# Fitting a minibinder to a Chthonomonas kinase

Let's begin with the surface our binder covers. On this predicted P-loop-containing kinase from Chthonomonas, helices, a strand and nearby loops present a patch of phenylalanines, leucines and a proline, mixed with polar and charged side chains.

Here is the target: MNDRQTQLHLVVISGISGSGKTTALHGFEDSGYFTVDNLPPALLPNLAAFCLENGFAKVAVVIDARIHEAIGSFEPYVQLLRDQGHSVKVLFLDTEDHVLIARFKESRRPHPFYHPLAYPHIQSIEEAIQAERALLEDVRAMADRVVDTTTLTPTALRRQLQDMWGDVETAGLQIVVLSFGYKYGIPVDADLVFDVRFLCNPHYVPELQTHDGRDDVVKQFVFSDPRAKPLLEKMEALIDYTLPEYEAEGKAYLTIAIGCTGGKHRSVVLAEALAEHLRGRGAHVAVRHRDLPEPPDGKEA

And here is our starting minibinder, 72 residues long: SPSKNRTPGEQRRYDKDAMDVAIFLYDLNQAHHGKMSLADLDRAARVFARRNGISEDAREKGFEVFVEWRNQ

Co-folded model of the target and the binder:
Amino acid sequence: MNDRQTQLHLVVISGISGSGKTTALHGFEDSGYFTVDNLPPALLPNLAAFCLENGFAKVAVVIDARIHEAIGSFEPYVQLLRDQGHSVKVLFLDTEDHVLIARFKESRRPHPFYHPLAYPHIQSIEEAIQAERALLEDVRAMADRVVDTTTLTPTALRRQLQDMWGDVETAGLQIVVLSFGYKYGIPVDADLVFDVRFLCNPHYVPELQTHDGRDDVVKQFVFSDPRAKPLLEKMEALIDYTLPEYEAEGKAYLTIAIGCTGGKHRSVVLAEALAEHLRGRGAHVAVRHRDLPEPPDGKEA
Amino acid sequence: SPSKNRTPGEQRRYDKDAMDVAIFLYDLNQAHHGKMSLADLDRAARVFARRNGISEDAREKGFEVFVEWRNQ
């Protein structure tokens, strides 16, 4: 009869314990994915076969590190599925150690590797985290996307993943233009980082202090600096030149970060302008203003 | 005869529950070096399903899926 196998779109969620893997998995479930938590890597081909047989075309799975199992066995199974023609994307969630330590010290769930009777050579939460990082090193290196969840709430994480994978039907390079403040740290998941702190600072203009870079008056002020337009044009030209190369390599996601001191004005203005340029060229682009509060009634830049 | 009247949402839950049982049995058997009897695995599956609110139909499907994996 109809014996043609459908292709799967499979998202493999990996990451450090406490980084939000379960939250991410629930976000995919809400987007219509068939979801499996805590899959042994050796079962990836079996999961794929099960899903094809039962008509699940979009699948998300969490694969955790296991002390007694080399996580390197994971990569051959991903490659096997890709060789069979499936779309397999590896998402790695990472969180800074100091946040993880705080979470596990306050949690009633211990770190999976912190079991003094089962793993007596691991004698602290810090050692458990480092042992897990060592096991996940190769997975992180092969990930199609690394997302830093250090400062993300569960709601923010779900929203970010929804923007990246929510409407995957039109496959191709997914671009995020991210504004940030240097005083809050450089985003670890950025592929490109632009420093725009040399532009005239709207903070010192009293009329603009209560506004942010989404407002037209702030945009006008930033672009009144004669350096702003040439800077934007050079950024656009660089990205326009490199995008086809990223696409040819099969890159699934690109994060372009633009930073000023506070992440409220200059970086926001330029992030929106760059995103508008890229959308005008037909790119699939989301804009995120990391260090701004979310708009109240769903208004979004 | 299995239930044929599931909604699409109920079918998705059934298939997810079956997969959860199969994975549980795989992990349990691996922890015993692949040497658990089918009777012991069935008993463990019943406890797991009861604890997690999994229907008998889904448990039986998951056990069948695991047995297929083991025979390959």

Every structure and outcome we discuss is computed, so a model's rating of the interface, rather than an experiment, settles each comparison. Each variant mutates the best binder so far, which we call the current lead.

## 1. Positions 16 and 26

We change lysine 16 to valine and tyrosine 26 to histidine, and predicted affinity decreases sharply. In the current lead's first helix, Lys16 rests against target Phe34 and hydrogen-bonds to the Thr35 backbone, while Tyr26 covers target Pro40 and Leu43. The variant cannot be placed reliably, and we cannot separate the two mutations' effects.

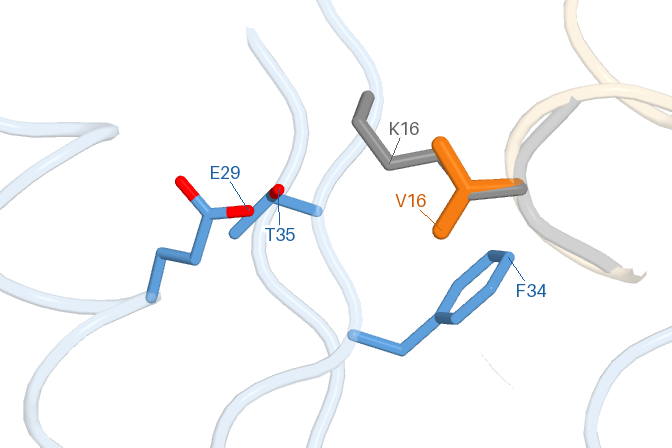
Lysine 16 to valine, overlaid on the earlier pose, with the old side chain gray, the new one orange and target Glu29, Phe34 and Thr35 blue. Dashes in these pictures mark polar contacts in a single prediction; the text counts only contacts that most of the models share.

## 2. Position 72

Changing glutamine 72 to tyrosine is predicted to impair binding. This loop residue ends the binder and only grazes target Asn46, while tyrosine finds no lasting partner. So small a difference doesn't explain the result.

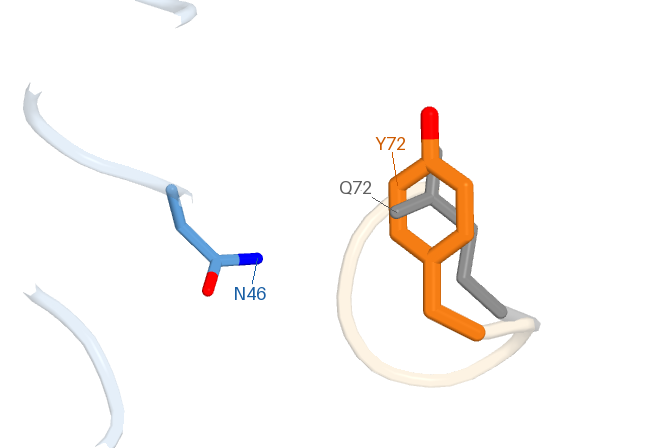
Glutamine 72 to tyrosine, with target Asn46.

## 3. Positions 26 and 72

Tyrosine 26 to valine, together with glutamine 72 to tyrosine, is far inferior by the score. No dependable pose emerges. The mutation at 72 costs less alone, which suggests that the binder's Tyr26 matters, perhaps because valine cannot span target Pro40 and Leu43 as a ring does.

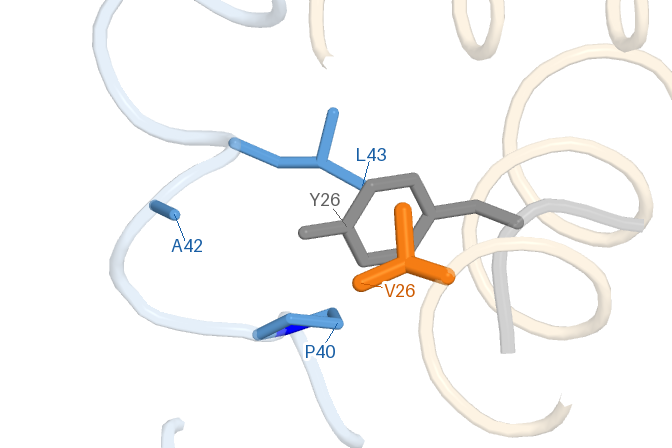
Tyrosine 26 to valine, with target Pro40, Ala42 and Leu43.

## 4. Positions 12 and 15

With arginine 12 to phenylalanine and aspartate 15 to glutamate, both in the first helix, predicted affinity decreases. Phenylalanine lies against target Phe34 and Phe56 but cannot make arginine's hydrogen bonds to the Gly32 and Tyr33 backbone. Glutamate keeps aspartate's contacts with target Phe50 and Phe56 but loses Asn54. Either mutation could be responsible.

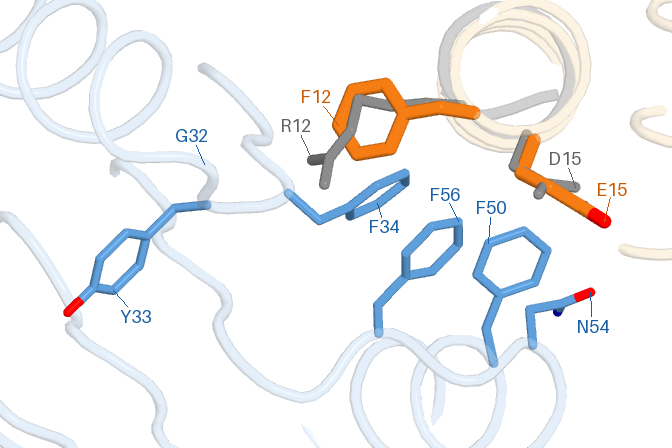
Arginine 12 to phenylalanine and aspartate 15 to glutamate, with target Gly32, Tyr33, Phe34, Phe50, Asn54 and Phe56.

## 5. Position 65

Over in the third helix, valine 65 to isoleucine leaves predicted affinity about the same. Both hydrophobic side chains meet target Phe50, and the binder's Arg12 slips off target Phe56. The extra carbon brings no evident benefit, so valine stays.

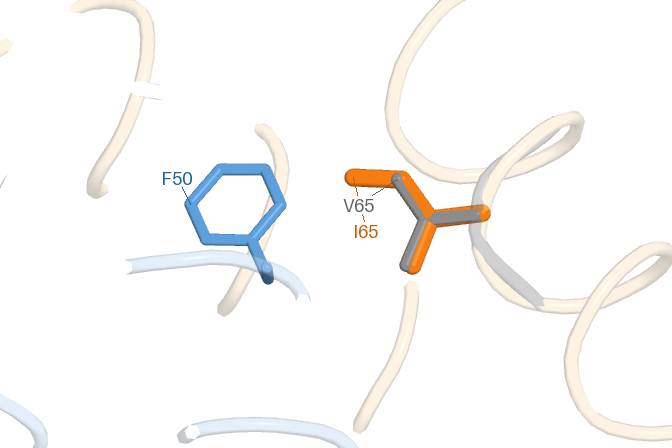
Valine 65 to isoleucine beside target Phe50, with the old binder overlaid on the new pose.

## 6. Positions 12 and 69

Pairing arginine 12 to threonine with tryptophan 69 to alanine is predicted to diminish binding. Threonine loses arginine's hydrogen bonds and merely brushes target Phe34. In the third helix, tryptophan covers target Leu43 and Asn46, whereas alanine reaches only Asn46. New contacts from the binder's Ala18 and Tyr26 apparently don't compensate.

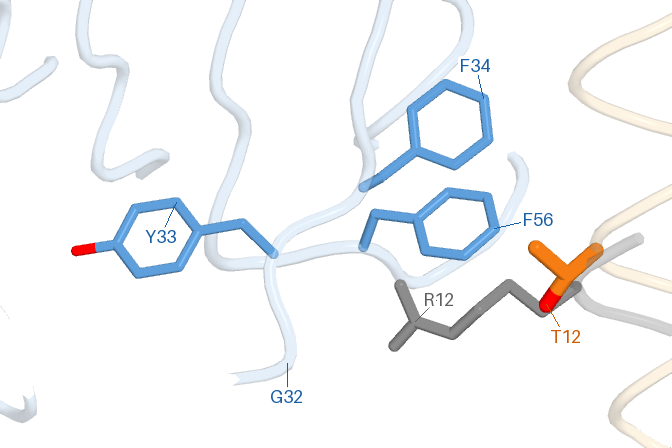
Arginine 12 to threonine, with target Gly32, Tyr33, Phe34 and Phe56.

## 7. Positions 12 and 26

Now take arginine 12 to lysine and tyrosine 26 to phenylalanine: the variant is inferior by the score. Lysine keeps the backbone hydrogen bond to target Tyr33 but loses the one to Gly32. Phenylalanine still covers target Pro40 and Leu43, without a hydroxyl. Either loss might matter.

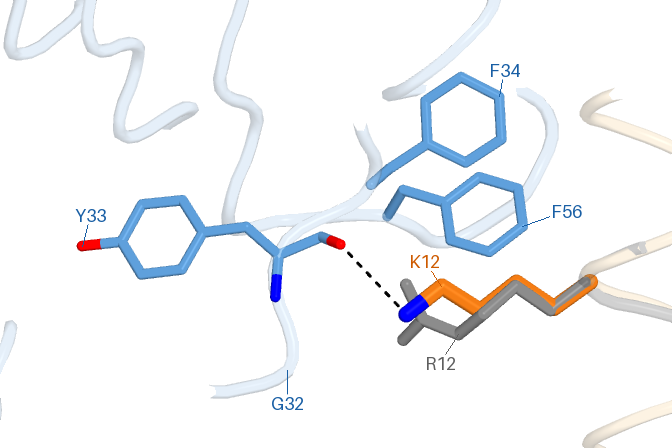
Arginine 12 to lysine, with target Gly32, Tyr33, Phe34 and Phe56.

## 8. Position 69

Tryptophan 69 to serine is predicted to impair binding severely. Small, polar serine hardly reaches target Leu43 and Asn46, and contacts rearrange elsewhere, with the binder's Val65 leaving target Phe50. We can infer that a broad ring is valuable here.

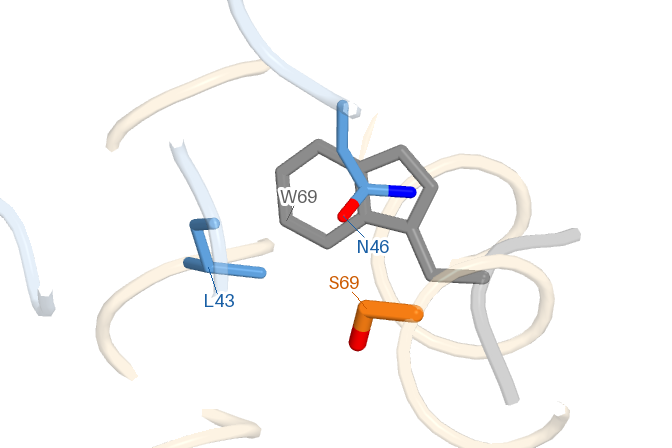
Tryptophan 69 to serine, with target Leu43 and Asn46.

## 9. Positions 12 and 27

When we combine arginine 12 to lysine with aspartate 27 to isoleucine, predicted affinity decreases steeply. The binder's Asp27, in the first helix, forms a salt bridge with target Arg66 that isoleucine cannot make. That may contribute, but with two mutations and no trustworthy pose, the cause stays open.

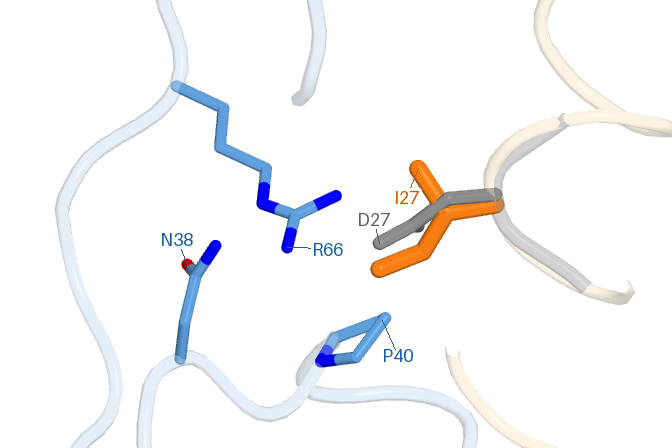
Aspartate 27 to isoleucine, overlaid on the earlier pose, with target Asn38, Pro40 and Arg66.

## 10. Position 15

On its own, aspartate 15 to glutamate is predicted to diminish binding. Again the side chain stays against target Phe50 and Phe56 and loses Asn54. A longer acid may fit poorly among these rings, and it could account for the decline in variant 4.

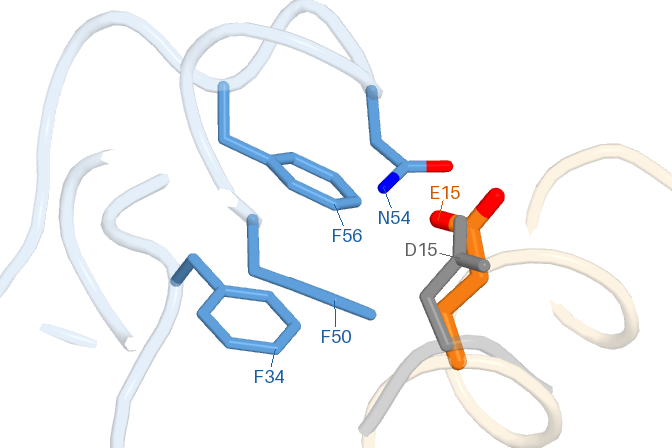
Aspartate 15 to glutamate, with target Phe34, Phe50, Asn54 and Phe56.

## 11. Position 69

Tryptophan 69 to tyrosine is about level with the current lead by the score. The pose shifts, and the new ring keeps target Leu43 while trading Asn46 for Ala42. Another large aromatic seems acceptable, though we keep tryptophan.

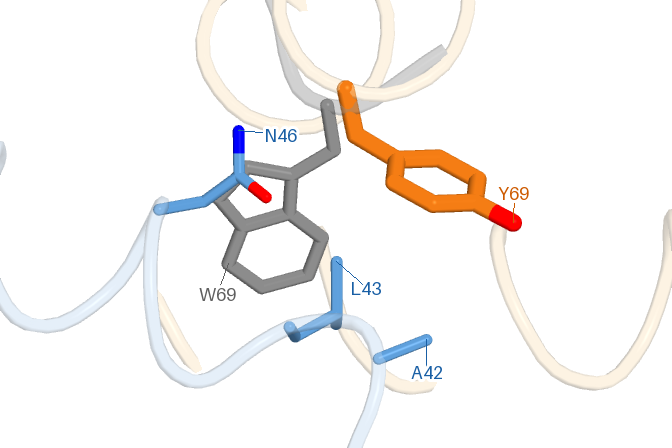
Tryptophan 69 to tyrosine near target Ala42, Leu43 and Asn46, with the old binder overlaid on the new pose.

## 12. Positions 27 and 72

Aspartate 27 to glutamine plus glutamine 72 to serine leaves predicted binding essentially unchanged. The salt bridge to target Arg66 gives way to contact with Pro40, and serine finds no stable partner. The binder's Glu68 also approaches target Glu53, a like charge. The bridge looks replaceable here, but the starting design remains the current lead.

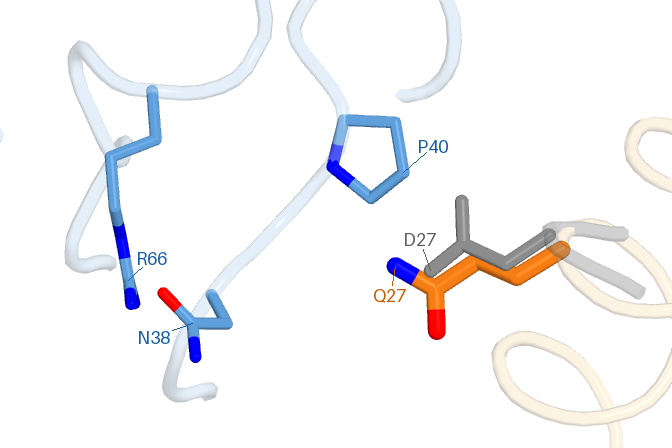
Aspartate 27 to glutamine, with target Asn38, Pro40 and Arg66.

## 13. Position 22

Alanine 22 to leucine, in the first helix, is predicted to boost binding. Alanine has no consistent target contact, while leucine reaches target Leu43, plausibly burying more hydrophobic surface. The binder's Met19, Tyr26 and Lys61 gain target Phe34, Ala42 and Phe50 respectively, although its Arg12 and Val65 lose contacts. This variant becomes the current lead.

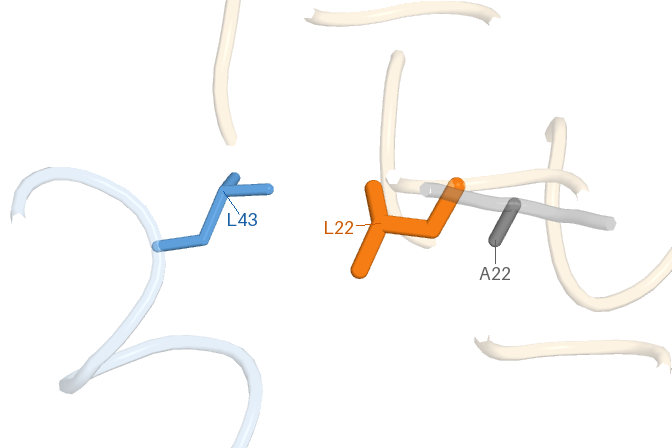
Alanine 22 to leucine, with target Leu43.

## 14. Positions 15 and 31

We add aspartate 15 to glycine and alanine 31 to glutamate, and predicted affinity increases greatly. In the current lead, aspartate sits against target Phe34, Phe50 and Phe56, which glycine only skims. The binder's Gln11 now meets target Phe56 and hydrogen-bonds to the Asn54 backbone.

Removing a charge from among the rings may let the helix settle. Position 31, further along that helix, makes no steady contact before or after, but we cannot exclude a contribution. Both mutations carry forward.

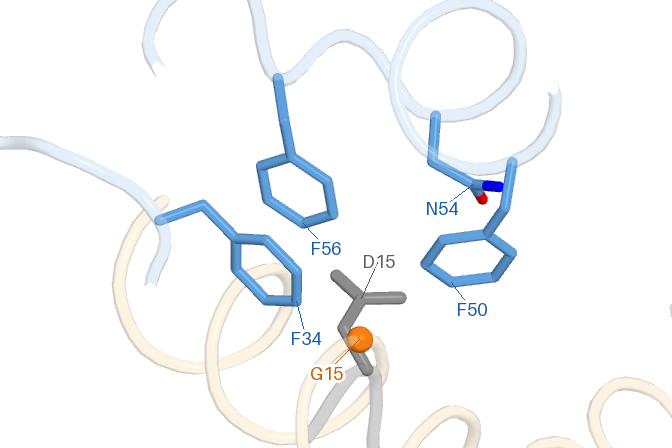
Aspartate 15 to glycine, with target Phe34, Phe50, Asn54 and Phe56.

## 15. Positions 23 and 30

Isoleucine 23 to asparagine with glutamine 30 to threonine, both in the first helix, is inferior by the score. Isoleucine nestles against target Leu39 and Pro40, whereas polar asparagine only brushes them and their neighbours. Threonine loses a faint contact with target Glu69. Lost hydrophobic packing is the likelier cause, though it isn't isolated.

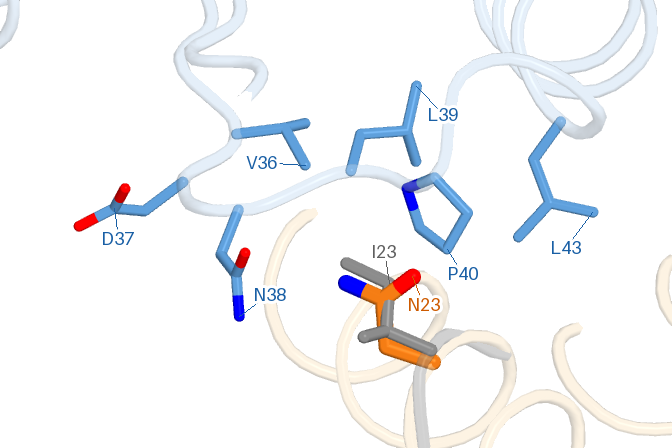
Isoleucine 23 to asparagine, with target Val36, Asp37, Asn38, Leu39, Pro40 and Leu43.

## 16. Positions 18 and 69

Together, alanine 18 to proline and tryptophan 69 to phenylalanine are predicted to impair binding heavily. Proline still touches target Phe50, and phenylalanine keeps target Leu43 and Asn46 while adding Ala42. However, the binder's Gln11 loses target Asn54 and Phe56. Proline may distort the first helix, although the smaller ring could share the blame.

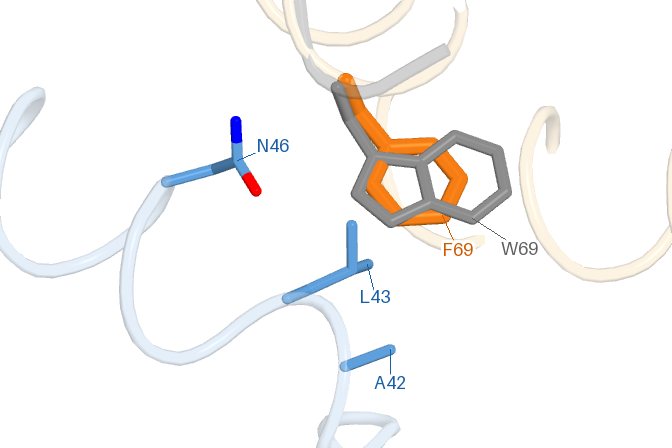
Tryptophan 69 to phenylalanine, with target Ala42, Leu43 and Asn46.

## 17. Position 16

With lysine 16 to arginine, predicted affinity holds roughly steady. Lysine now forms a salt bridge with target Glu29, besides touching Phe34 and hydrogen-bonding to Thr35. Arginine retains only the bridge, hinting that positive charge matters most here. Lysine stays.

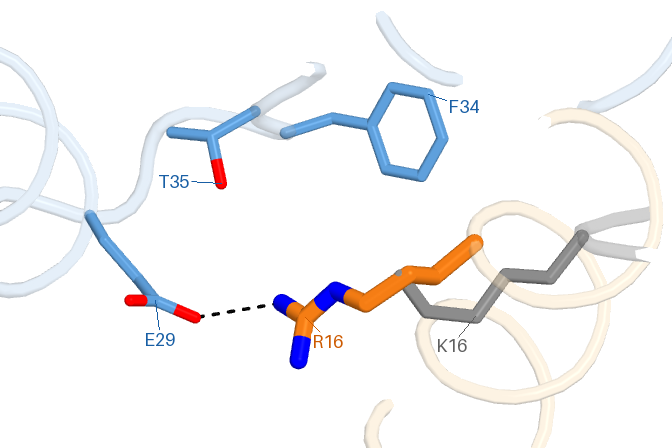
Lysine 16 to arginine, with target Glu29, Phe34 and Thr35.

## What this target wants

Our best design is variant 14, far superior to the start by the score. It carries aspartate 15 to glycine, alanine 22 to leucine and alanine 31 to glutamate.

Here is its sequence: SPSKNRTPGEQRRYGKDAMDVLIFLYDLNQEHHGKMSLADLDRAARVFARRNGISEDAREKGFEVFVEWRNQ

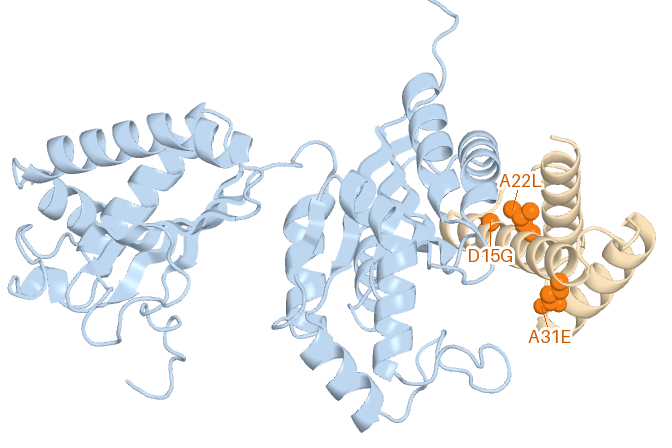
The final complex, with the target pale blue, the binder pale orange and the mutated side chains as orange spheres.

The predictions favor a hydrophobic face on the binder's first helix. Tyr14, Ala18 and Met19 gather around target Phe50, while the binder's Leu22, Ile23 and aromatic Tyr26 cover target Leu39, Pro40 and Leu43. From the third helix, tryptophan or tyrosine at 69 adds a large ring against target Leu43.

Polar contacts surround this core. A positive residue at binder position 16 pairs with target Glu29, and the binder's Gln11 bonds to the target's Asn54 backbone. Binder Lys61 and Asp27 form salt bridges with target Glu53 and Arg66, though glutamine appears tolerable at 27.

The predictions also favor glycine at binder position 15, tested only alongside glutamate at 31. They argue against glutamate at 15, serine at 69 and tyrosine at 72. With less certainty, because these mutations come in pairs, they discourage proline at 18, a polar residue at 23, valine at 26 and isoleucine at 27.